Mutating a minibinder against a Francisellaceae arginine repressor

The target is the arginine repressor from Francisellaceae, or possibly one domain of it. Its binding site combines a proline-rich loop, nonpolar side chains on nearby helices, and charged groups that include an arginine and an aspartate.

Target sequence: MSNQDIEYDLQQLILSKEFSSQNDMCNILYQLGYKVSQSKVNRLLKKVGAIKVKNSKGILVYKIPNEPAPPMITDNIGSLITSIKANEVMVTIETAPGSAQLIARVLDYNKKSFEIIGIVAGDDTLFISPSSIKNINKLQKNIENFLLSK

Starting binder, 92 residues: HLRPKPPDATAEELRQLTFEQGEPLYTPYPLYIYATESSTLEGARRVAAGESVEDSRRAFSEVAQRYGMPREESDRRARRVVDWLAARKAAQ

Computed backbone of the complex, before any changes:
């Protein structure tokens, strides 16, 4: 059996039932035909992002929290941006306080469309490293169209 | 073949996982991002709609707290972001 099969079944178990014990999960995985130690189950729990949280009865149980979707562009993202400028080597975006990471995450989620190597964001400023400086103004224009379109 | 429904965490559970121990290496990081992003977008929406600074701050802070951010931090961030947005709008 592959590690992907174990990960999927562990995820489904946590989604279907509340477990407070790794040993209980290990026993059910044995019943499903897997040969896993409790240390392997612990590593799998970390890999799938499982955490212990209190349920409505106050008992600590394992859950996989939902990962948030990136914001939609129509959610006033443009109102958070004060400038988009480029020099010969990078594009710089200035934002409202505390908002640079939001803009960076939106761009990073969509970076396949932009030929970006990487993004570094502070509190109100982010720097965008292009795949090639040859078309830096085109990259700036594409980013502007993406972030500021309505 | 039935697929199980994902369990929902309470706001208290999310707050404990996301903020009381800093930024954990896994899982609470998406919740921290959602708390900061959702509140910022809500504050921006309220300011753009012409709501008062006080109402916009309150809405910002309530969204952040819904996703586990402590009240004091939520209120501090609300002031930083909403006051800036309101001042910028007033200058336009």
């Amino acid at each position: 059996m592959s590690n992907q099969d174990i990960e999927y079944d562990l995820q489904q178990l946590i989604l279907s039932k509340e477990f407070s014990s790794q040993n209980d999960m290990c026993n059910i995985l044995y019943q499903l035909g897997y040969k896993v130690s409790q240390s392997k189950v612990n590593r799998l729990l970390k890999k799938v992002g499982a955490i212990k949280v209190k349920n409505s009865k106050g008992i600590l149980v394992y859950k996989i929290p939902n990962e948030p979707a990136p914001p939609m562009i129509t959610d006033n993202i443009g109102s958070l941006i004060t400038s988009i400028k480029a020099n010969e080597v990078m594009v710089t975006i200035e934002t409202a306080p505390g908002s640079a990471q939001l803009i960076a995450r939106v761009l990073d989620y969509n970076k396949k469309s932009f030929e970006i190597i990487g993004i570094v964001a502070g509190d109100d400023t982010l720097f965008i490293s292009p795949s090639s400086i040859k078309n830096i103004n085109k990259l700036q224009k594409n980013i502007e169209n993406f972030l500021l379109s309505k | 073949h039935l697929r199980p429904k994902p369990p929902d965490a309470t706001a208290e559970e999310l707050r404990q996982l996301t903020f009381e121990q800093g930024e954990p290496l896994y899982t609470p990081y998406p919740l921290y991002i959602y708390a900061t992003e959702s509140s910022t977008l809500e504050g921006a929406r309220r300011v753009a709609a012409g709501e008062s600074v006080e109402d916009s701050r309150r809405a910002f802070s309530e969204v952040a707290q819904r996703y586990g951010m402590p009240r004091e931090e939520s209120d501090r961030r609300a002031r930083r972001v909403v006051d800036w947005l309101a001042a910028r709008k007033a200058a336009q």

Every structure and binding outcome here comes from a computational prediction, and none has been measured.

At the start, binder helix 2 lays P30, I33, Y34, E37, T40 and L41 across a surface that includes target P68, P71, L80, L102 and R105. Binder helix 4 brings R80, W84 and R88 to target T82, A96, P97 and D123, and a binder loop touches target G49 and V53. All mutations are in the binder. Each design is made from, and compared with, the working design: the best so far, initially the starting binder.

1. What happens when L17V shortens a nonpolar side chain in a binder loop? Result: Predicted binding is about the same, and the working design stays. Binder L17 rests against target V53, whereas valine has no steady partner. The binder shifts, separating its E37 from target P71 and its L41 from target I77. These particular contacts appear to be dispensable.

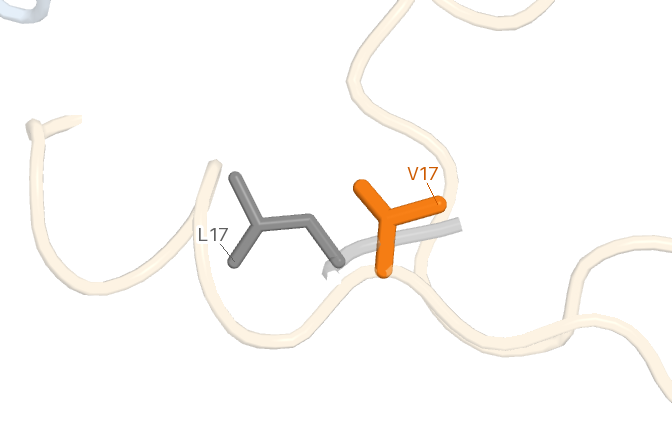
L17V is shown with the old side chain gray and the new one orange; target residues, blue in the close-ups, are too distant to be drawn here. These views use one predicted model apiece and draw its polar contacts as dashes; some don't hold up in repeat predictions, and the text doesn't count them.

2. How does P6W/I33P/L41M fare, with one mutation in a loop and two in helix 2? Result: It is predicted to bind worse and is set aside. Beforehand, binder P6 grazes target N66, binder I33 lies against target R105, and binder L41 sits among target P71, D75, I77 and L102. Afterward, the binder cannot be placed reliably. Proline lacks a backbone amide hydrogen and may disrupt the helix, while methionine may fit the leucine's niche poorly, but the effects cannot be separated.

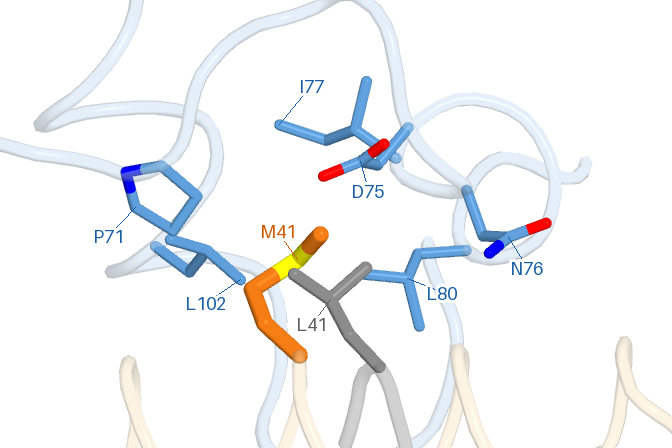
L41M is shown with target P71, D75, N76, I77, L80 and L102.

3. What follows from D8L/E37L, which replaces two acidic residues with leucine? Result: The pair is predicted to impair binding and is not kept. Binder D8, in a loop, has no regular partner. Binder E37, in helix 2, lies against target P71 and L102 and forms a salt bridge with target R105. The mutant has no dependable bound structure. Since leucine cannot pair with arginine's charge, E37L is the likelier cause.

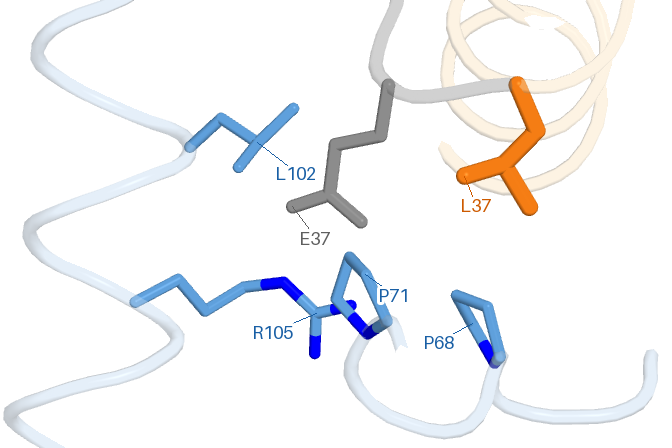
E37L is overlaid on the earlier complex beside target P68, P71, L102 and R105.

4. What does R3H/E37W/T40M do by altering a loop residue and enlarging two side chains on helix 2? Result: This design is predicted to bind worse, so the working design stands. Binder R3 has no lasting contact to lose, but binder T40 touches target L80 and binder E37 pairs with target R105. Where the mutant sits is uncertain. Tryptophan removes the charge and adds considerable bulk, a plausible explanation, although the other mutations may contribute.

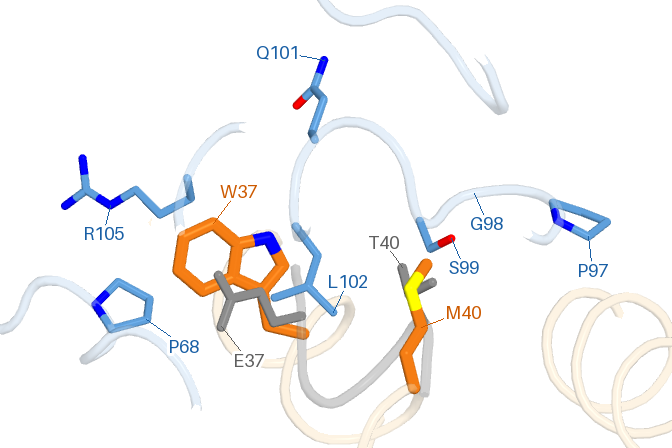
E37W and T40M appear with target residues including P68, S99, L102 and R105.

5. How does the binder respond to L31M/L41F, two nonpolar exchanges in helix 2? Result: It is predicted to bind worse, and both mutations are dropped. Binder L31 makes no steady target contact, while binder L41 fits between target P71, D75, I77 and L102. No convincing complex emerges for the mutant. A rigid aromatic ring may be the wrong shape for that niche, though an effect of L31M on the binder's fold is not excluded.

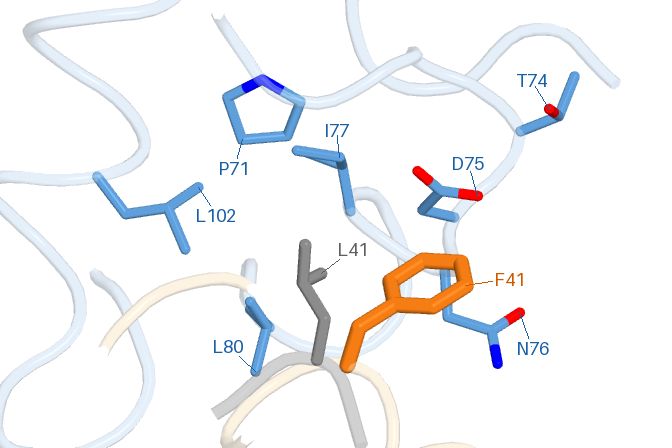
L41F is overlaid on the earlier complex among target residues including P71, D75, I77 and L102.

6. What is the effect of E37F alone? Result: The mutation is predicted to impair binding and is discarded. The glutamate's contacts with target P71, L102 and R105 give way to an uncertain placement of the whole binder. This time the loss belongs to binder position 37. Phenylalanine offers nonpolar surface to the proline and leucine but no negative charge to the arginine, suggesting that glutamate's charge, its slender shape or both matter here.

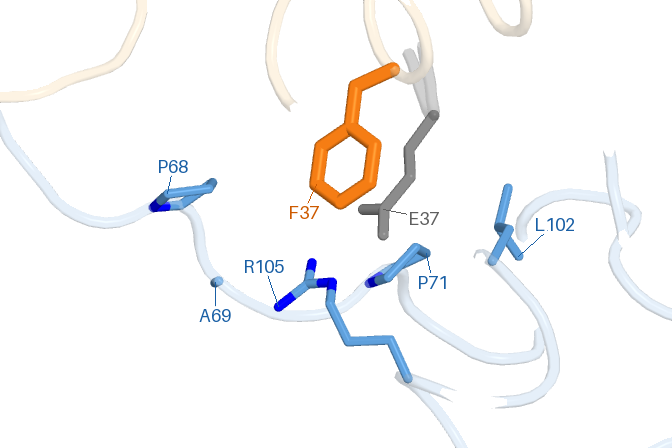
E37F is overlaid on the earlier complex near target P68, A69, P71, L102 and R105.

7. What comes of rearranging the charges on helices 2 and 4 with E37D/L41R/R80E? Result: The design is predicted to bind worse and goes no further. It yields no trustworthy complex, so only the old contacts offer clues. Aspartate has less reach toward target R105, arginine brings charge to the largely nonpolar surroundings of binder L41, and R80E turns a salt bridge with target D123 into a possible repulsion. Any of these could contribute.

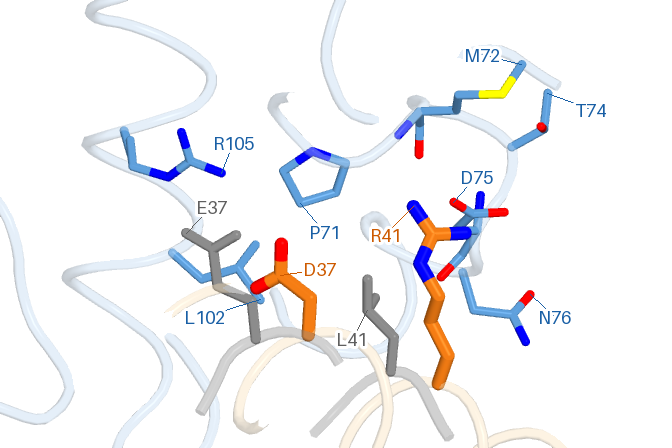
L41R and E37D are overlaid on the earlier complex with target residues including P71, D75, L102 and R105.

8. How do the milder exchanges in E37N/R80K compare? Result: They are predicted to impair binding, leaving the working design in place. The original residues form salt bridges with target R105 and D123, respectively, and the mutant's position on the target is unresolved. Lysine preserves the positive charge, whereas asparagine is both neutral and shorter than glutamate. Together with design 6, this points toward E37N without isolating it.

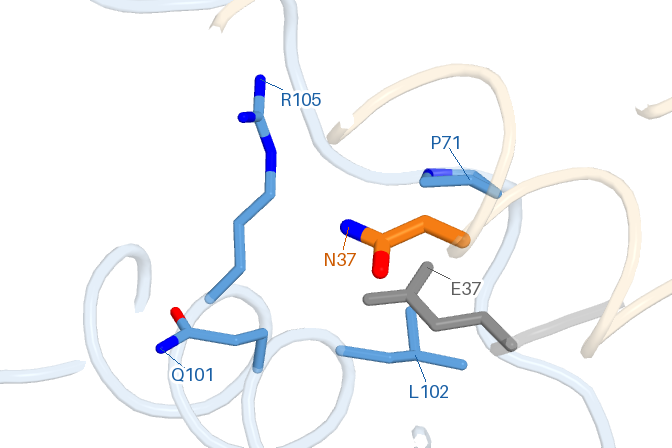
E37N is shown beside target P71, Q101, L102 and R105.

9. What happens when V81L lengthens a side chain on helix 4? Result: The binder is predicted to bind better, and this becomes the working design. Valine only brushes target P97, while leucine lightly touches target L80, A96, P97 and S99. The binder shifts, and its L41 loses contact with target I77. Leucine may fill the space over this mostly nonpolar patch more fully, and its greater preference for helices may also help.

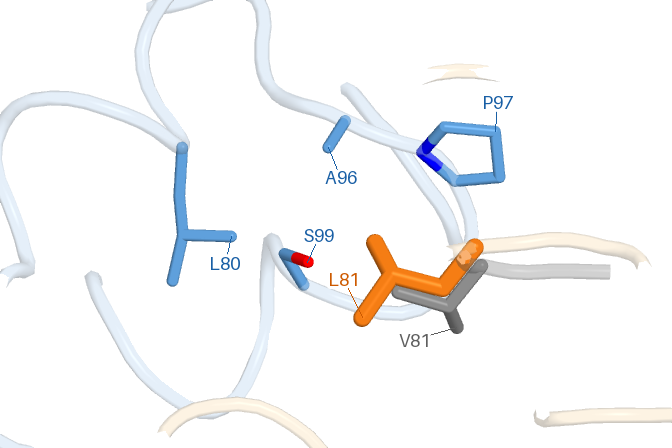
V81L is shown with target L80, A96, P97 and S99.

10. With binder L81 in place, what does F19P/E23D/R80N do? Result: Predicted binding is essentially unchanged, and the mutations are not retained. Binder loop positions 19 and 23 have no steady partners before or after. On helix 4, asparagine gives up the salt bridge to target D123 and only skims target P97. The binder also moves, taking its L41 off target D75. The bridge from binder R80 therefore seems unnecessary in this setting.

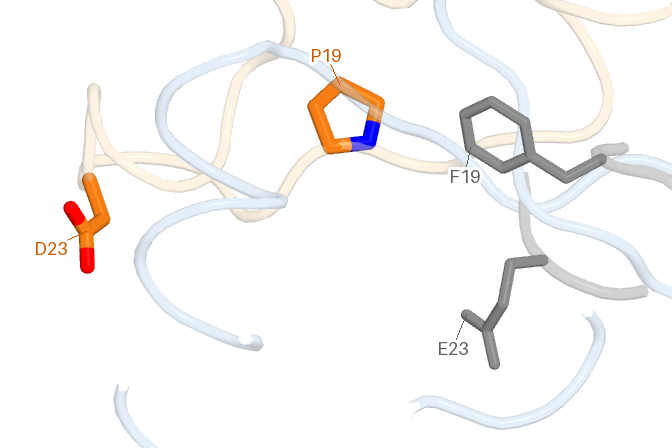
F19P and E23D are shown, with no target residue near enough to draw.

11. What is the effect of P4L/Y29S, in the opening loop and helix 2? Result: The design is predicted to bind about as well as the working design, which stays. Neither position holds a target contact with its old or new side chain, although the binder's placement changes. Even substantial chemical changes appear tolerable at these unengaged positions.

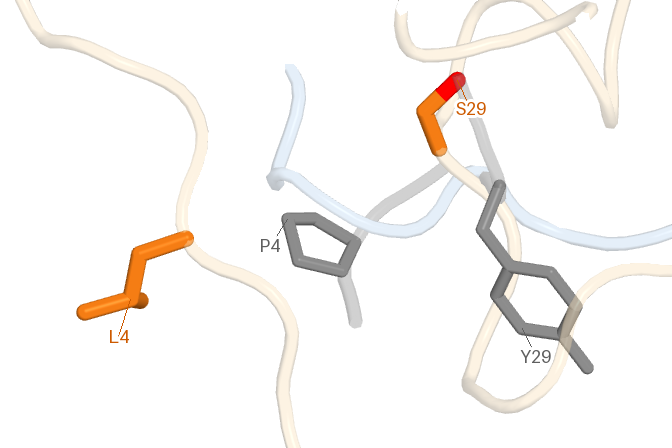
P4L and Y29S appear with no target residue in drawing range.

12. How does T40M/L85W fare, adding bulk to helices 2 and 4? Result: It is predicted to bind worse and is set aside. Binder T40 touches target L80 and L102, while methionine touches target S99 and L102. Binder L85 grazes target S79, L80 and A96, and tryptophan presses more firmly on the first two. The binder shifts, perhaps because the larger side chains disturb how the helices sit. Closer local packing need not improve the whole interface.

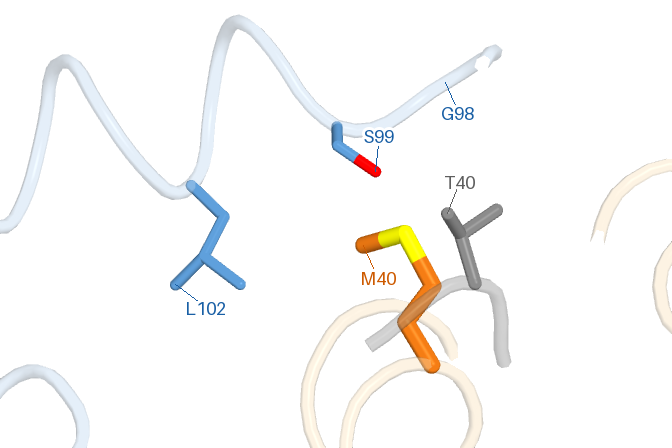
T40M is shown near target G98, S99 and L102.

13. What follows from I33Q/A44V, both on helix 2? Result: The pair is predicted to impair binding and is not carried forward. Binder I33 lies against target P68 and R105, but glutamine keeps only a faint contact with the arginine. Binder A44 skims target N76, S79 and L80, while valine settles against target N76 and L80. As the binder moves, its L41 leaves target D75. Lost nonpolar packing at binder position 33 is a reasonable explanation, though neither mutation is tested alone.

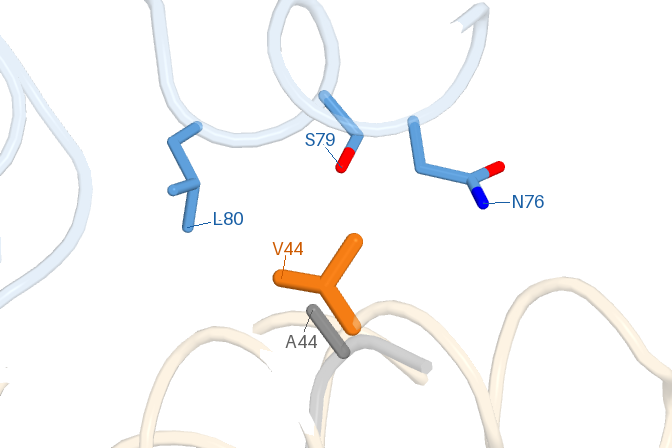
A44V is shown with target N76, S79 and L80.

14. What does F19D/W84F do, with an acid in the loop and a smaller ring on helix 4? Result: It is predicted to improve binding and becomes the working design. Binder position 19 has no steady partner either way. Phenylalanine covers target T82, A96 and P97 just as tryptophan does, while the binder shifts and its R88 loses contact with target T82. The contacts do not explain the gain or show which mutation supplies it.

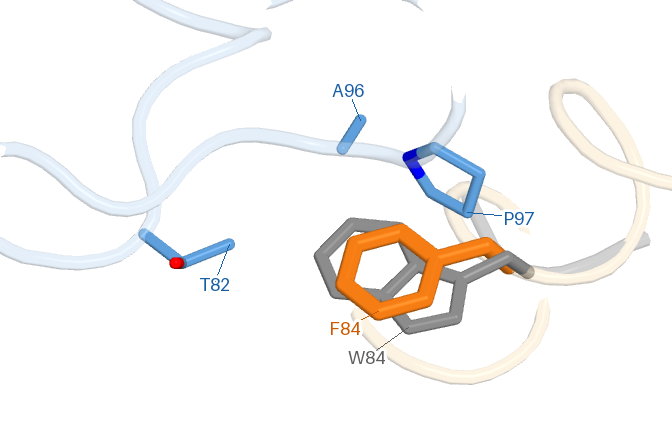
W84F is shown against target T82, A96 and P97.

15. How does P30I/F84W compare, replacing a proline in helix 2 and restoring the tryptophan? Result: Predicted binding stays about level, and the working design is unchanged. Isoleucine takes over the proline's contact with target P68, and either aromatic ring covers target T82, A96 and P97. A shift brings binder R3 against target P65 without evident benefit. Both mutated positions keep their partners, consistent with the similar outcome.

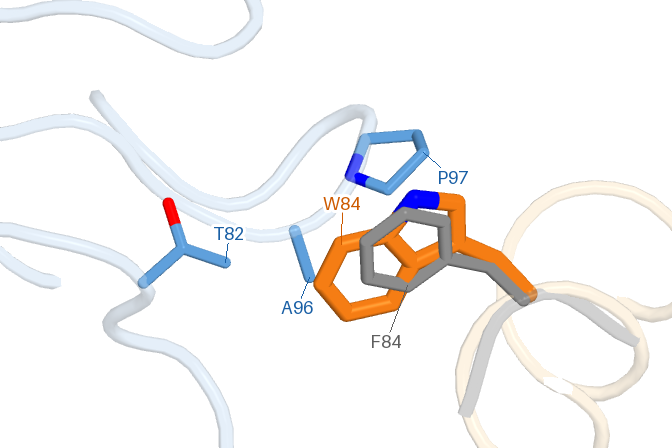
F84W is shown beside target T82, A96 and P97.

16. What happens with L17V/D19F/A44I, which changes two loop residues and enlarges one on helix 2? Result: The design is predicted to bind about the same and is not adopted. Binder L17 has no steady contact in the working design, whereas valine meets target I51 and V53. Binder position 19 remains unengaged. Isoleucine replaces alanine's light touch on target S79 and L80 with packing against target N76 and L80. The binder shifts and its P30 leaves target P68, so gains and losses may cancel.

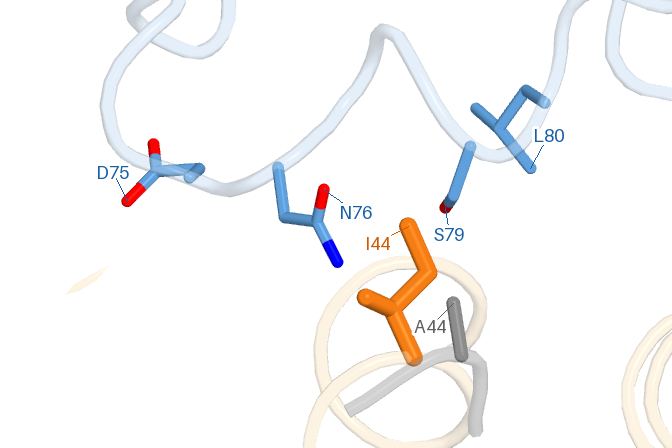
A44I is shown among target D75, N76, S79 and L80.

17. What does the combination P30I/A44I/F84W do? Result: It is predicted to bind better and becomes the working design. Binder I30 keeps the contact with target P68, binder I44 rests on target N76 and L80, and binder W84 adds target L80 to the ring's existing partners. The shifted binder also engages its loop: L17 meets target Q11, T18 forms a backbone hydrogen bond to target Q12, and Y26 hydrogen-bonds to the backbone of target V48. Only A44I distinguishes this from design 15, so isoleucine appears to help in this setting, perhaps by joining the tryptophan around target L80. Design 16 suggests that its benefit depends on the accompanying residues.

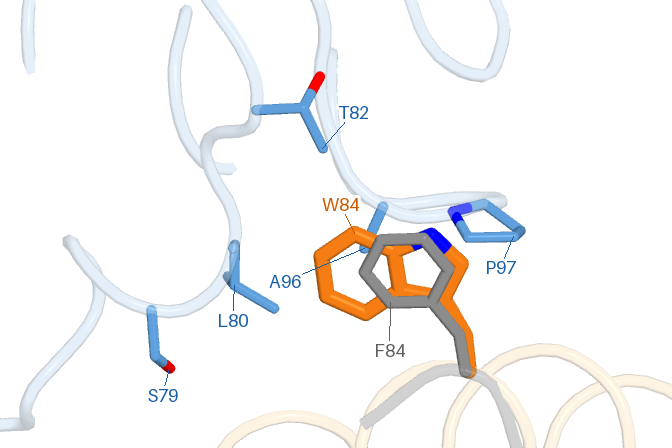
F84W is shown with target S79, L80, T82, A96 and P97.

18. What is the effect of Q16M in helix 1? Result: The mutation is predicted to leave binding much as it is and is not kept. Glutamine only grazes target Y8, and methionine finds no steady partner. Such a marginal contact probably contributes little.

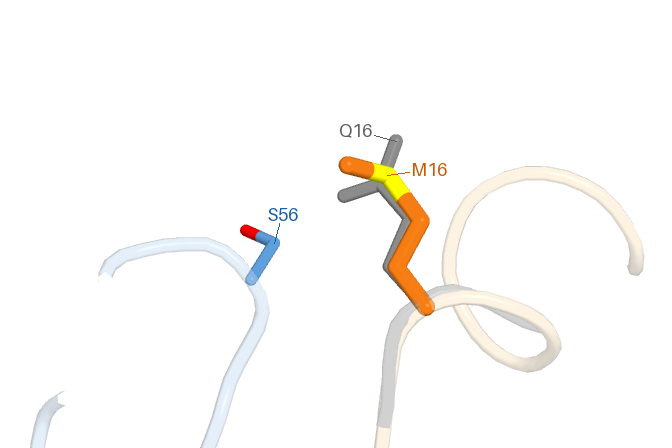
Q16M is shown with target S56.

Design 17 is the best overall and is predicted to bind far better than the starting binder, with a confidently modelled interface. It carries F19D/P30I/A44I/V81L, with binder position 84 back at its original tryptophan.

Final binder: HLRPKPPDATAEELRQLTDEQGEPLYTPYILYIYATESSTLEGIRRVAAGESVEDSRRAFSEVAQRYGMPREESDRRARRLVDWLAARKAAQ

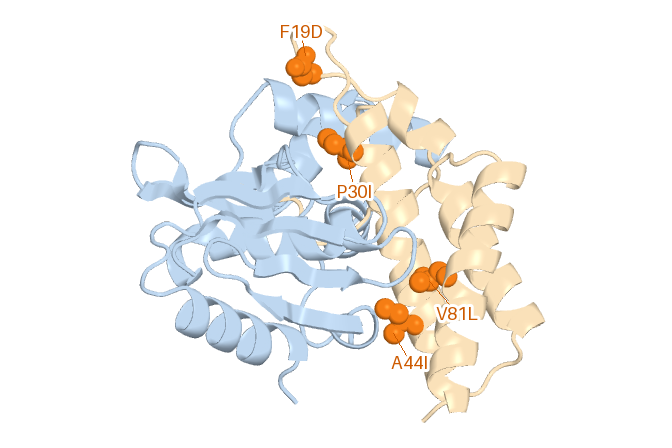
The final complex shows the target in pale blue and the binder in pale orange, with side chains that differ from the start as orange spheres.

For this target, the predictions favor a glutamate surrounded by nonpolar side chains of moderate size. Binder E37 pairs with target R105 while lying against target P71 and L102, and every design that replaces it is predicted to bind worse. Along the same helix, the favored binder has I33 against target P68 and R105, T40 against target L80 and L102, and L41 against target P71 and D75, although the evidence for these three comes from combined mutations. Binder position 30 accepts proline or isoleucine.

Around target L80, A96 and P97, the predictions favor leucine at binder position 81 and an aromatic ring at 84. Isoleucine at binder position 44 adds packing on target N76 and L80 and is favored alongside binder I30 and W84. In the final model, the binder's loops extend the interface, with L17 on target Y8 and Q11, D19 on target L15, and hydrogen bonds to the target backbone, but their individual worth is untested. The salt bridge from binder R80 to target D123 appears optional.

The predictions argue against replacing binder E37 and, less certainly, against proline or glutamine at binder position 33, methionine, phenylalanine or arginine at 41, and added bulk at 40 and 85 together.